# Redesign of an antibody Fv against a rat death effector domain

A helical phenylalanine marks the binding site on the DED domain of the rat death effector domain-containing protein. Two arginines precede it along the helix, and an aspartate-rich stretch follows. All structures and binding effects described here were computed, and none was measured.

Target sequence: SLHRMFDIVGTHLTHRDVRVLSFLFVDVIDDHERGLIRNGRDFLLALERQGRCDESNFRQVLQLLRIITRHDLLPYVTL

Starting Fv: VH: QVQLVQSGAEVKKPGSSVKVSCKASGYTSSTFSISWVRQAPGQGLEWIGGINSSNDNTNYNAKFQGRVTITVDKSTTTAYMELSSLRSEDTAVYFCARNVDFDDDWAMDVWGQGTTVTVSS VL: DIQMTQSPSSLSASVGDRVTITCKASQSIDDYLAWYQQKPGKAPKFLIYAADVLQSGVPDRFSGSGSGTDFTLTISSLQPEDFATYFCQQFYRVPATFGQGTKLEIK

Co-folded model of the target and the binder:
Amino acid sequence: SLHRMFDIVGTHLTHRDVRVLSFLFVDVIDDHERGLIRNGRDFLLALERQGRCDESNFRQVLQLLRIITRHDLLPYVTL
Amino acid sequence: QVQLVQSGAEVKKPGSSVKVSCKASGYTSSTFSISWVRQAPGQGLEWIGGINSSNDNTNYNAKFQGRVTITVDKSTTTAYMELSSLRSEDTAVYFCARNVDFDDDWAMDVWGQGTTVTVSS
Amino acid sequence: DIQMTQSPSSLSASVGDRVTITCKASQSIDDYLAWYQQKPGKAPKFLIYAADVLQSGVPDRFSGSGSGTDFTLTISSLQPEDFATYFCQQFYRVPATFGQGTKLEIK
Repeated sequence: SLHRMFDIVGTHLTHRDVRVLSFLFVDVIDDHERGLIRNGRDFLLALERQGRCDESNFRQVLQLLRIITRHDLLPYVTL
Repeated sequence: QVQLVQSGAEVKKPGSSVKVSCKASGYTSSTFSISWVRQAPGQGLEWIGGINSSNDNTNYNAKFQGRVTITVDKSTTTAYMELSSLRSEDTAVYFCARNVDFDDDWAMDVWGQGTTVTVSS
Repeated sequence: DIQMTQSPSSLSASVGDRVTITCKASQSIDDYLAWYQQKPGKAPKFLIYAADVLQSGVPDRFSGSGSGTDFTLTISSLQPEDFATYFCQQFYRVPATFGQGTKLEIK
């Protein structure tokens, strides 16, 4: 169900949202991998690969959505 | 945390060259993108050029084309900027800075401390 | 080259004041604009990415807005450590170019 949440939230993230999220992780995700992020789902998968979220911990995803002012997406994280 | 540490101050004569180094630390990978920016005394900021360490692609401000060479030593994670045919108007503080992205995103989020280059007879 | 023009060139203000600095691009740069703070003898400090995204560690009294050609940096309640020179910079097209700077001084 984590990946279902990624599908739902990722589909609603705009191109600008993804660029900003990528910028916020400039010190975490290497430049080559960041260059392969094409959409919100790619970003969320990269976040999971970094160990920053899993089935029991969505705290950082919620924080990131608040930072980019996408409060409208918060309910989808809690599914 | 990424840090950029630059080489020390230089005093040069007109017509000579200067090579400034910028050592990066705290990277989790061997790839990074660096810009060089200068600031003459009491003046604003001027972008000189930049380099992507993964493919050594460079971009230069046309103002400096032909006089500047920017390089990277990946083994030491150190970028270099060499400016030749120095003139008195090249007197400035030279900064290196990390670009946010290696391709087209030339916002500069981490800066070196600056290297003062003085060109005088 | 894309020209970046800041207004005002200098500004005197008191602690607690709300300060607004503007930056105008010679052509549309969408939201590809950064803001920097520089104190005398120091390197520039990155403040804002993509017109309105604060860098980690920047106090929330700083904010940015704008898109296209007209951008603003706002400090909602000026603090003593905010007296500095501020630069905007476009990263839409090579060569990267900076505004001429706005010097913010204590009144």

The prefixes H: and L: denote the binder's heavy and light chains, and unprefixed residues belong to the target. Numbering is sequential along each chain and follows no antibody scheme. Each design was made from the best one so far, termed the parent.

In the starting model, H:Val100, L:Phe46, L:Tyr49 and L:Val53 surrounded Phe23. Light-chain aspartates paired with Arg16 and Arg19, and H:Arg98 paired with Asp27.

## Design 1

H:F102H/L:D31E/L:Y32E was predicted to underperform the starting Fv. In that parent, H:Phe102 had rested on Asp31 and His32, L:Asp31 had bridged Arg16 and Arg19, and L:Tyr32 had hydrogen-bonded to Arg19. The variant could not be placed reliably, so any cost of exchanging two large rings for more polar groups remained conjecture.

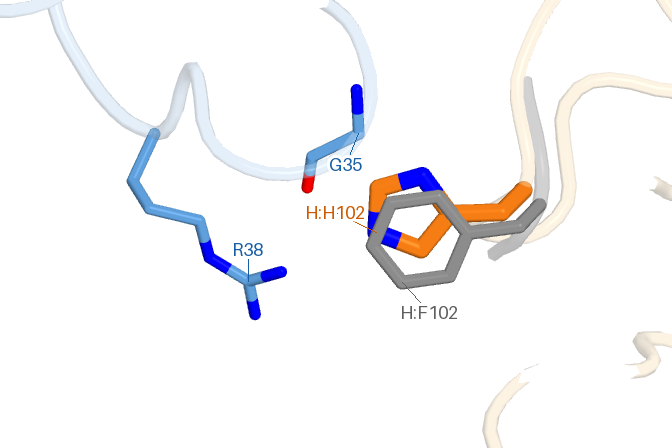
H:F102H near Gly35 and Arg38, with the old binder overlaid on the new pose, the old side chain gray, the new one orange and target residues blue. In every panel, a dashed line is a polar contact in that particular model; only those that persist from model to model count as bonds in the text.

## Design 2

Our model suggested that H:D101L/H:D109L/L:Q55D greatly enhanced recognition of the target, and it became the parent. All three original residues had made only marginal contact. In CDR-H3, H:Leu101 now packed against Asp31 and H:Leu109 against Val26, while L:Asp55 met Phe23. H:Arg98 gained a salt bridge to Asp31, despite approaching the like-charged Arg34. Replacing two carboxylates with leucines plausibly added nonpolar contact and eased repulsion from the acidic stretch, although no change was tested alone.

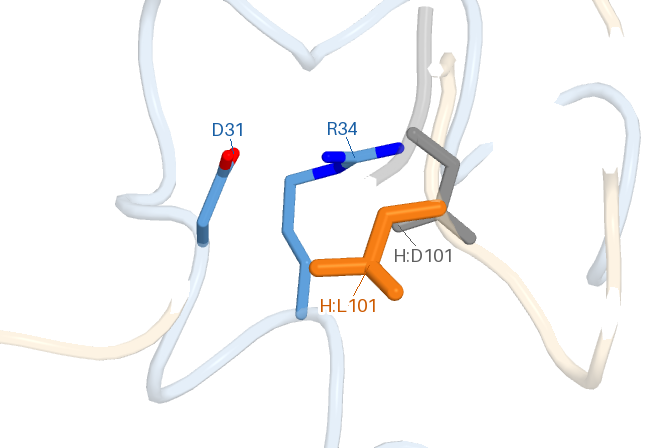
H:D101L beside Asp31 and Arg34.

## Design 3

The L:A50Y/L:D55V variant showed essentially unchanged predicted binding and was not retained. L:Tyr50 lay across Arg16, Arg19 and Val20, but gave up the alanine's backbone hydrogen bond to Arg16, a trade that may have balanced out. L:Val55 contacted Phe23 as the aspartate had, suggesting that this contact required no charge.

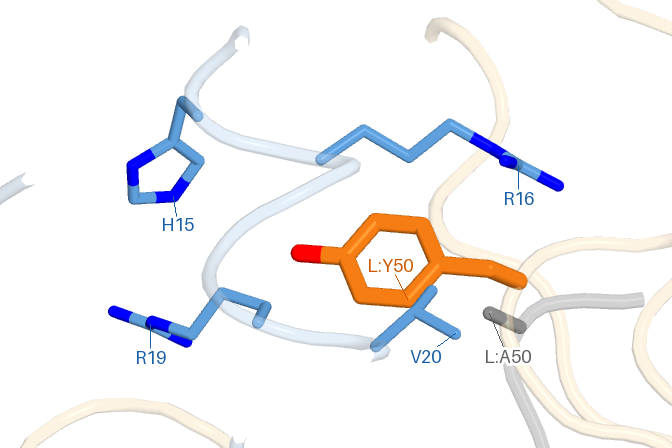
L:A50Y with His15, Arg16, Arg19 and Val20.

## Design 4

H:T31S/H:L101F was computed to fall behind the parent. The smaller H:Ser31 kept His32 but lost Asp31, and H:Phe101 lay against Arg19 and Ser22 instead of Asp31. Neighbouring H:Phe102 left His15, Val18 and Arg19, so the new ring may have displaced it from that helix.

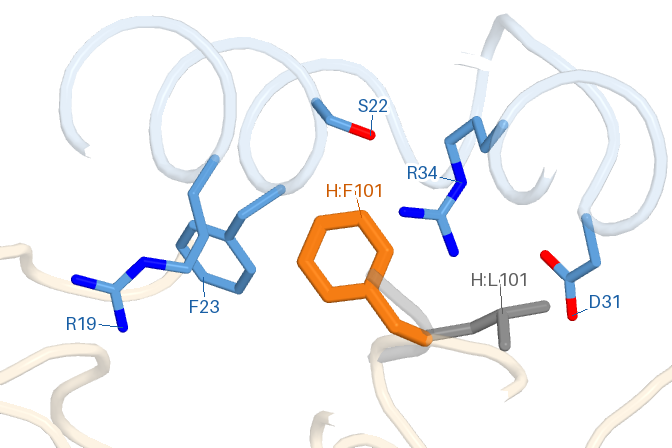
H:L101F among Arg19, Ser22, Phe23, Asp31 and Arg34.

## Design 5

Modelling suggested that H:D56G/H:L101D slightly hindered recognition. Neither H:Asp56 nor its replacement engaged the target consistently. The restored H:Asp101 lost the leucine's packing on Asp31 and merely grazed Arg34 and Gly35, while H:Phe102 moved off His15 and Val18. The small penalty hinted that H:Leu101 alone did not account for the gain in design 2.

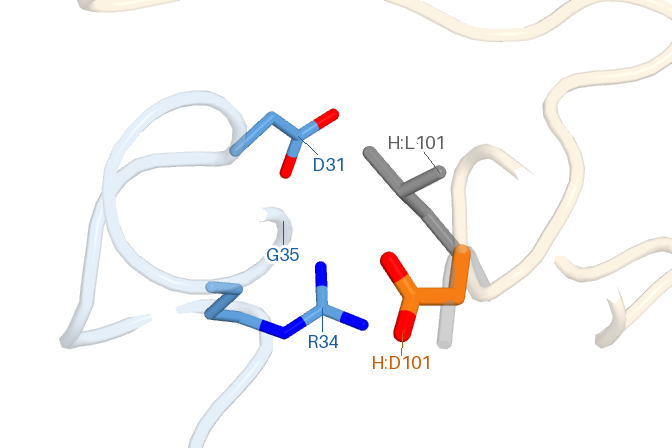
H:L101D with Asp31, Arg34 and Gly35.

## Design 6

The H:W106Y/L:Y32M variant showed about the same modelled binding, and the parent was kept. Neither H:Trp106 nor H:Tyr106 made a lasting target contact. L:Met32 lay against Arg19 as the tyrosine had, so a ring seemed dispensable there. H:Leu101 shifted to Arg19, and H:Phe102 exchanged His15 and Val18 for Asp31 and Gly35, without evident net cost.

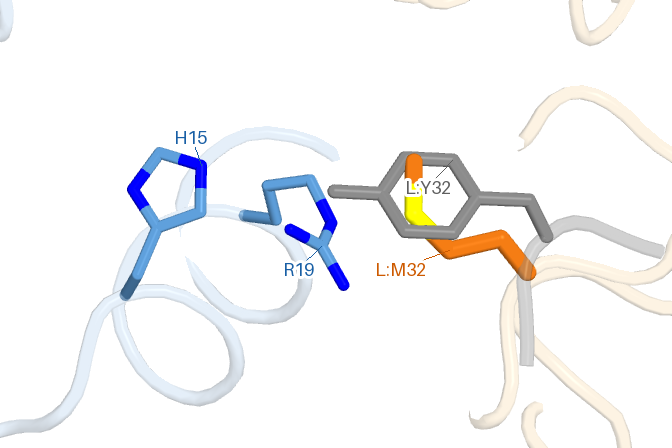
L:Y32M beside His15 and Arg19.

## Design 7

H:R98K/H:F102M/H:L109W ranked below the parent in the predictions. H:Lys98 preserved the salt bridge to Asp31, and H:Trp109 reached Asp27 as well as Val26. H:Met102, however, contacted only Asp31 and Gly35, whereas the phenylalanine had covered His15, Val18, Arg19, Ser22 and Ile37. Losing that broad packing may have contributed, along with a lost hydrogen bond from H:Asp103 to His15.

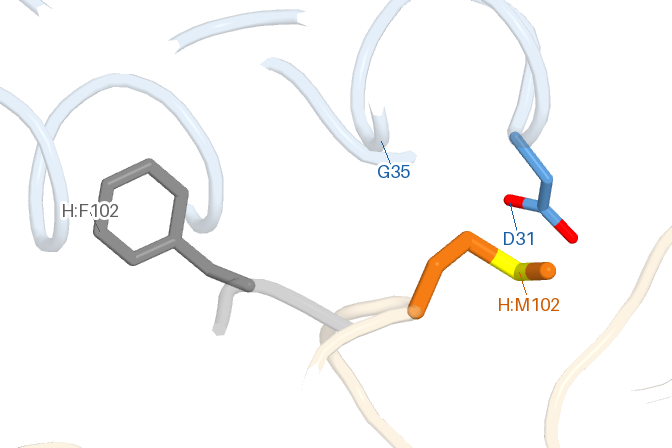
H:F102M near Asp31 and Gly35, with the old binder overlaid on the new pose.

## Design 8

Our model indicated that H:T31D/L:Y32N enhanced recognition, and both changes were carried forward. In CDR-H1, H:Thr31 had packed against Asp31 and His32, whereas H:Asp31 engaged His32 alone and added a hydrogen bond. A carboxylate is a good acceptor for an imidazole NH, and this bond may have outweighed the packing on Arg19 that the shorter L:Asn32 surrendered.

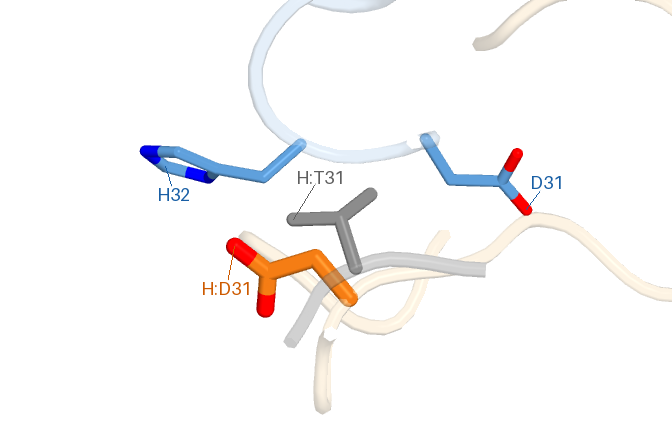
H:T31D beside the target's Asp31 and His32.

## Design 9

The L:D31E/L:L54T variant showed better predicted binding and became the parent. In CDR-L1, L:Asp31 had formed salt bridges with Arg16 and Arg19, while L:Glu31 paired with Arg16 only and packed against it. Its extra methylene perhaps allowed better geometry. L:Thr54, like the leucine, only brushed Phe23, so the contacts did not reveal its contribution.

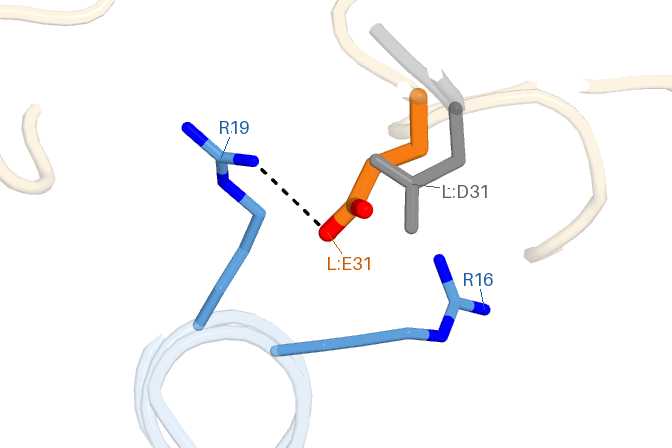
L:D31E with Arg16 and Arg19.

## Design 10

L:E31G/L:D52Q was predicted to underperform the parent. Both carboxylates had formed salt bridges with Arg16. L:Gly31 had no side chain to offer, and the neutral L:Gln52 scarcely reached the arginine. The loss of charge pairing around Arg16 was the likeliest explanation, though the cost could not be divided between the changes.

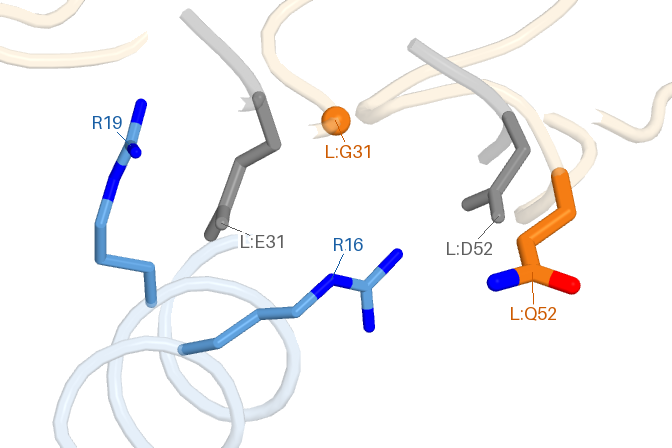
L:E31G/L:D52Q with Arg16 and Arg19.

## Design 11

The model suggested that H:D31S/L:E31D hindered recognition. H:Ser31 lost the hydrogen bond to His32, and H:Val100 lost its backbone bond to Arg34. L:Asp31 kept both kinds of contact with Arg16 and regained the bridge to Arg19, but the extra ion pair apparently did not compensate.

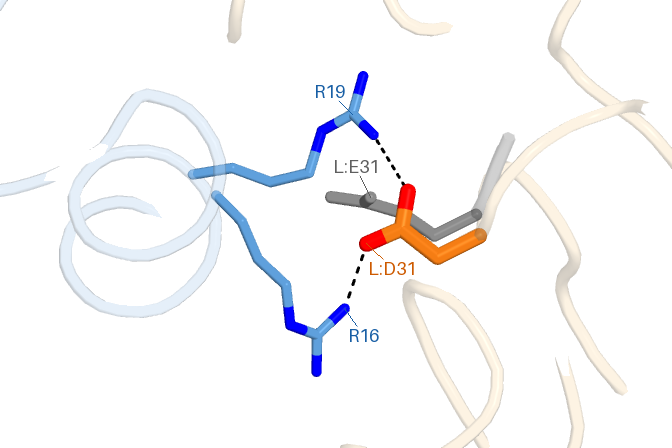
L:E31D beside Arg16 and Arg19.

## Design 12

The H:S29L/L:Y49E variant showed far poorer computed binding. H:Ser29 had only skirted Asp30, Asp31 and His32, whereas the framework residue L:Tyr49 had packed against Arg19 and Phe23. A carboxylate would be a poor substitute for a ring against phenylalanine, but no dependable pose emerged to support this reading or to exclude a role for the leucine.

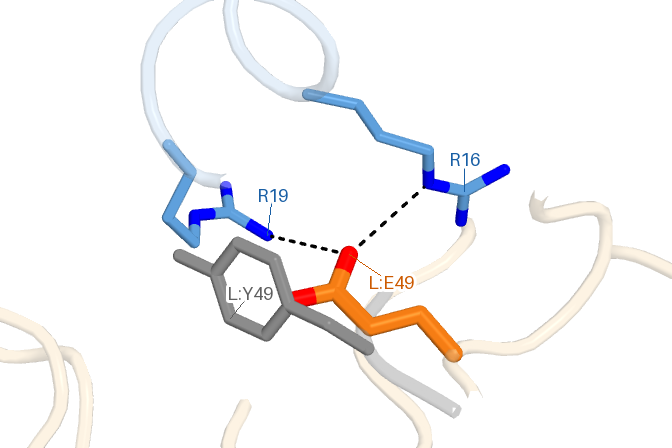
L:Y49E near Arg16 and Arg19, with the old binder overlaid on the new pose.

## Design 13

H:N52D/L:E31D was computed to trail the parent. Neither H:Asn52 nor H:Asp52 held a target contact. L:Asp31 again bridged Arg16 and Arg19, this time without packing on Arg16, and H:Asp103 gained a bridge to Arg38. These contacts did not readily explain the decline, which nevertheless agreed with designs 9 and 11 in pointing toward L:Glu31.

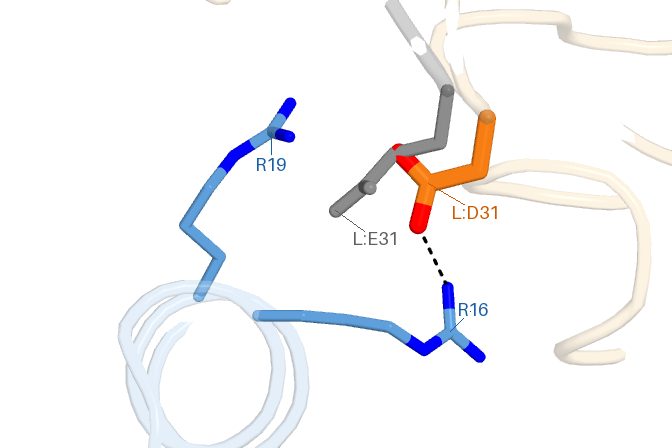
L:E31D with Arg16 and Arg19.

## Design 14

Our model suggested that L:N32K/L:F91Y had little effect on recognition, so the parent stayed. There, L:Asn32 was modelled hydrogen-bonding to Arg19, whereas L:Lys32 only grazed His15. L:Tyr91 lost the phenylalanine's faint contact with Arg19. The salt bridges from H:Asp105 to Arg19 and L:Glu31 to Arg16 also disappeared, while L:Tyr49 gained Val20. Why these losses were tolerated was unclear.

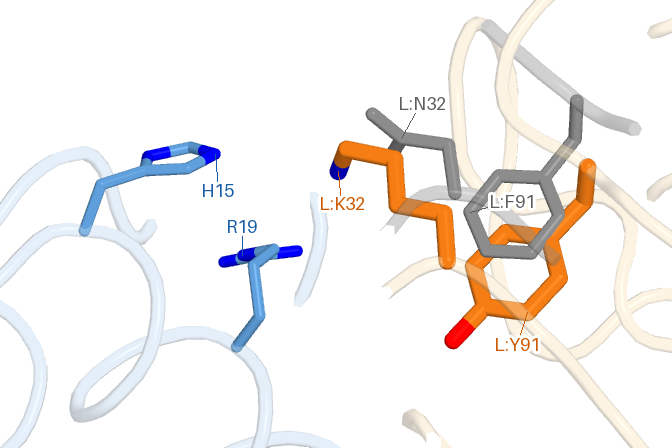
L:N32K/L:F91Y beside His15 and Arg19.

## Design 15

The H:S29F/H:D31Y/H:L101Q variant showed much poorer predicted binding. H:Phe29 found no stable partner, while H:Tyr31 kept the bond to His32 and reached Leu36. H:Gln101 abandoned the leucine's contacts with Asp31, Arg34 and Gly35 to hydrogen-bond with Ser22 and the Arg19 backbone. The binder shifted, separating H:Val100 from Phe23 and H:Leu109 from Val26. The new polar bonds probably could not repay this lost hydrophobic packing.

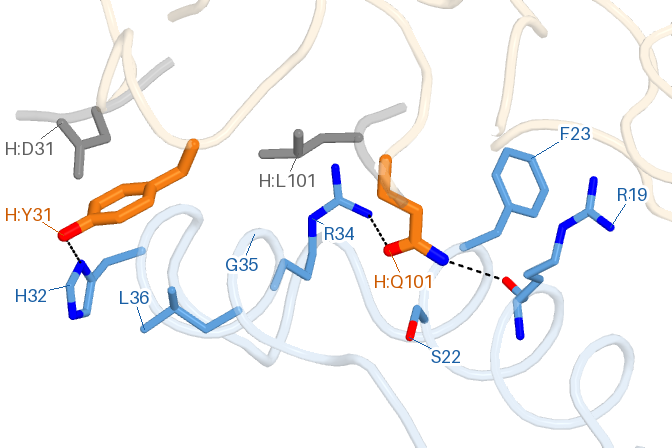
H:L101Q/H:D31Y among Arg19, Ser22, Phe23, His32, Arg34, Gly35 and Leu36.

## Design 16

H:F102S/L:F91E was predicted to fall far short of the parent. H:Phe102 had covered His15, Val18 and Arg19, but the small serine made no persistent contact. L:Glu91 turned a marginal contact with Arg19 into a salt bridge, while L:Glu31 lost its bridge to Arg16. Removal of the H:Phe102 ring was a plausible cause, although the added charge may also have disturbed the interface.

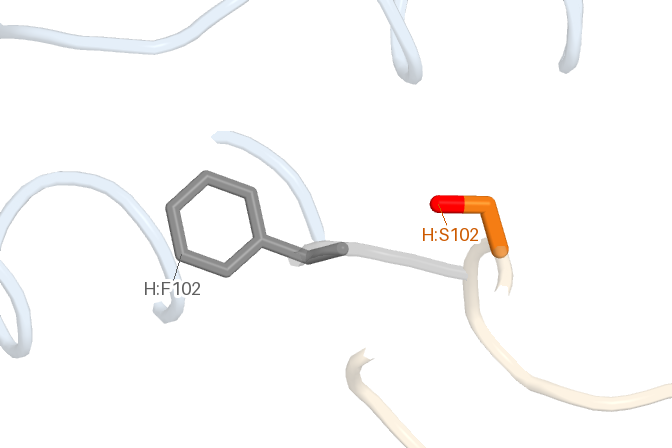
H:F102S, with the old binder overlaid on the new pose and no target residue near enough to draw.

## The preferred interface

Design 9 was the best overall and was predicted to bind far better than the starting Fv, with moderate confidence in its modelled interface. It carried H:T31D/H:D101L/H:D109L and L:D31E/L:Y32N/L:L54T/L:Q55D.

Final Fv: VH: QVQLVQSGAEVKKPGSSVKVSCKASGYTSSDFSISWVRQAPGQGLEWIGGINSSNDNTNYNAKFQGRVTITVDKSTTTAYMELSSLRSEDTAVYFCARNVLFDDDWAMLVWGQGTTVTVSS VL: DIQMTQSPSSLSASVGDRVTITCKASQSIDENLAWYQQKPGKAPKFLIYAADVTDSGVPDRFSGSGSGTDFTLTISSLQPEDFATYFCQQFYRVPATFGQGTKLEIK

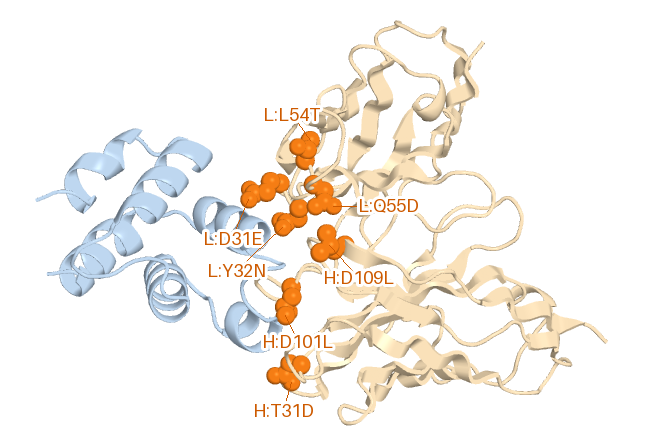
The final complex, with the target pale blue, the binder pale orange and side chains that differ from the start as orange spheres.

Because changes always came in groups, preferences at single positions remained inferences. The predictions favored a largely nonpolar surround for Phe23, supplied by H:Val100, L:Phe46, L:Tyr49 and L:Val53. In CDR-H3 they favored leucines over aspartates at H:101 and H:109, facing Asp31 and Val26, and phenylalanine at H:102 against His15, Val18 and Arg19. Around this core they favored matched polar partners: L:Glu31 and L:Asp52 for Arg16, H:Asp31 for His32, and H:Arg98 for Asp27 and Asp31.

Positions L:32, L:50, L:55 and H:106 appeared more tolerant. The predictions argued against replacing the rings of H:Phe102 or L:Tyr49, placing an aromatic or polar side chain at H:101, stripping both carboxylates from Arg16, or gaining polar bonds at the expense of hydrophobic packing.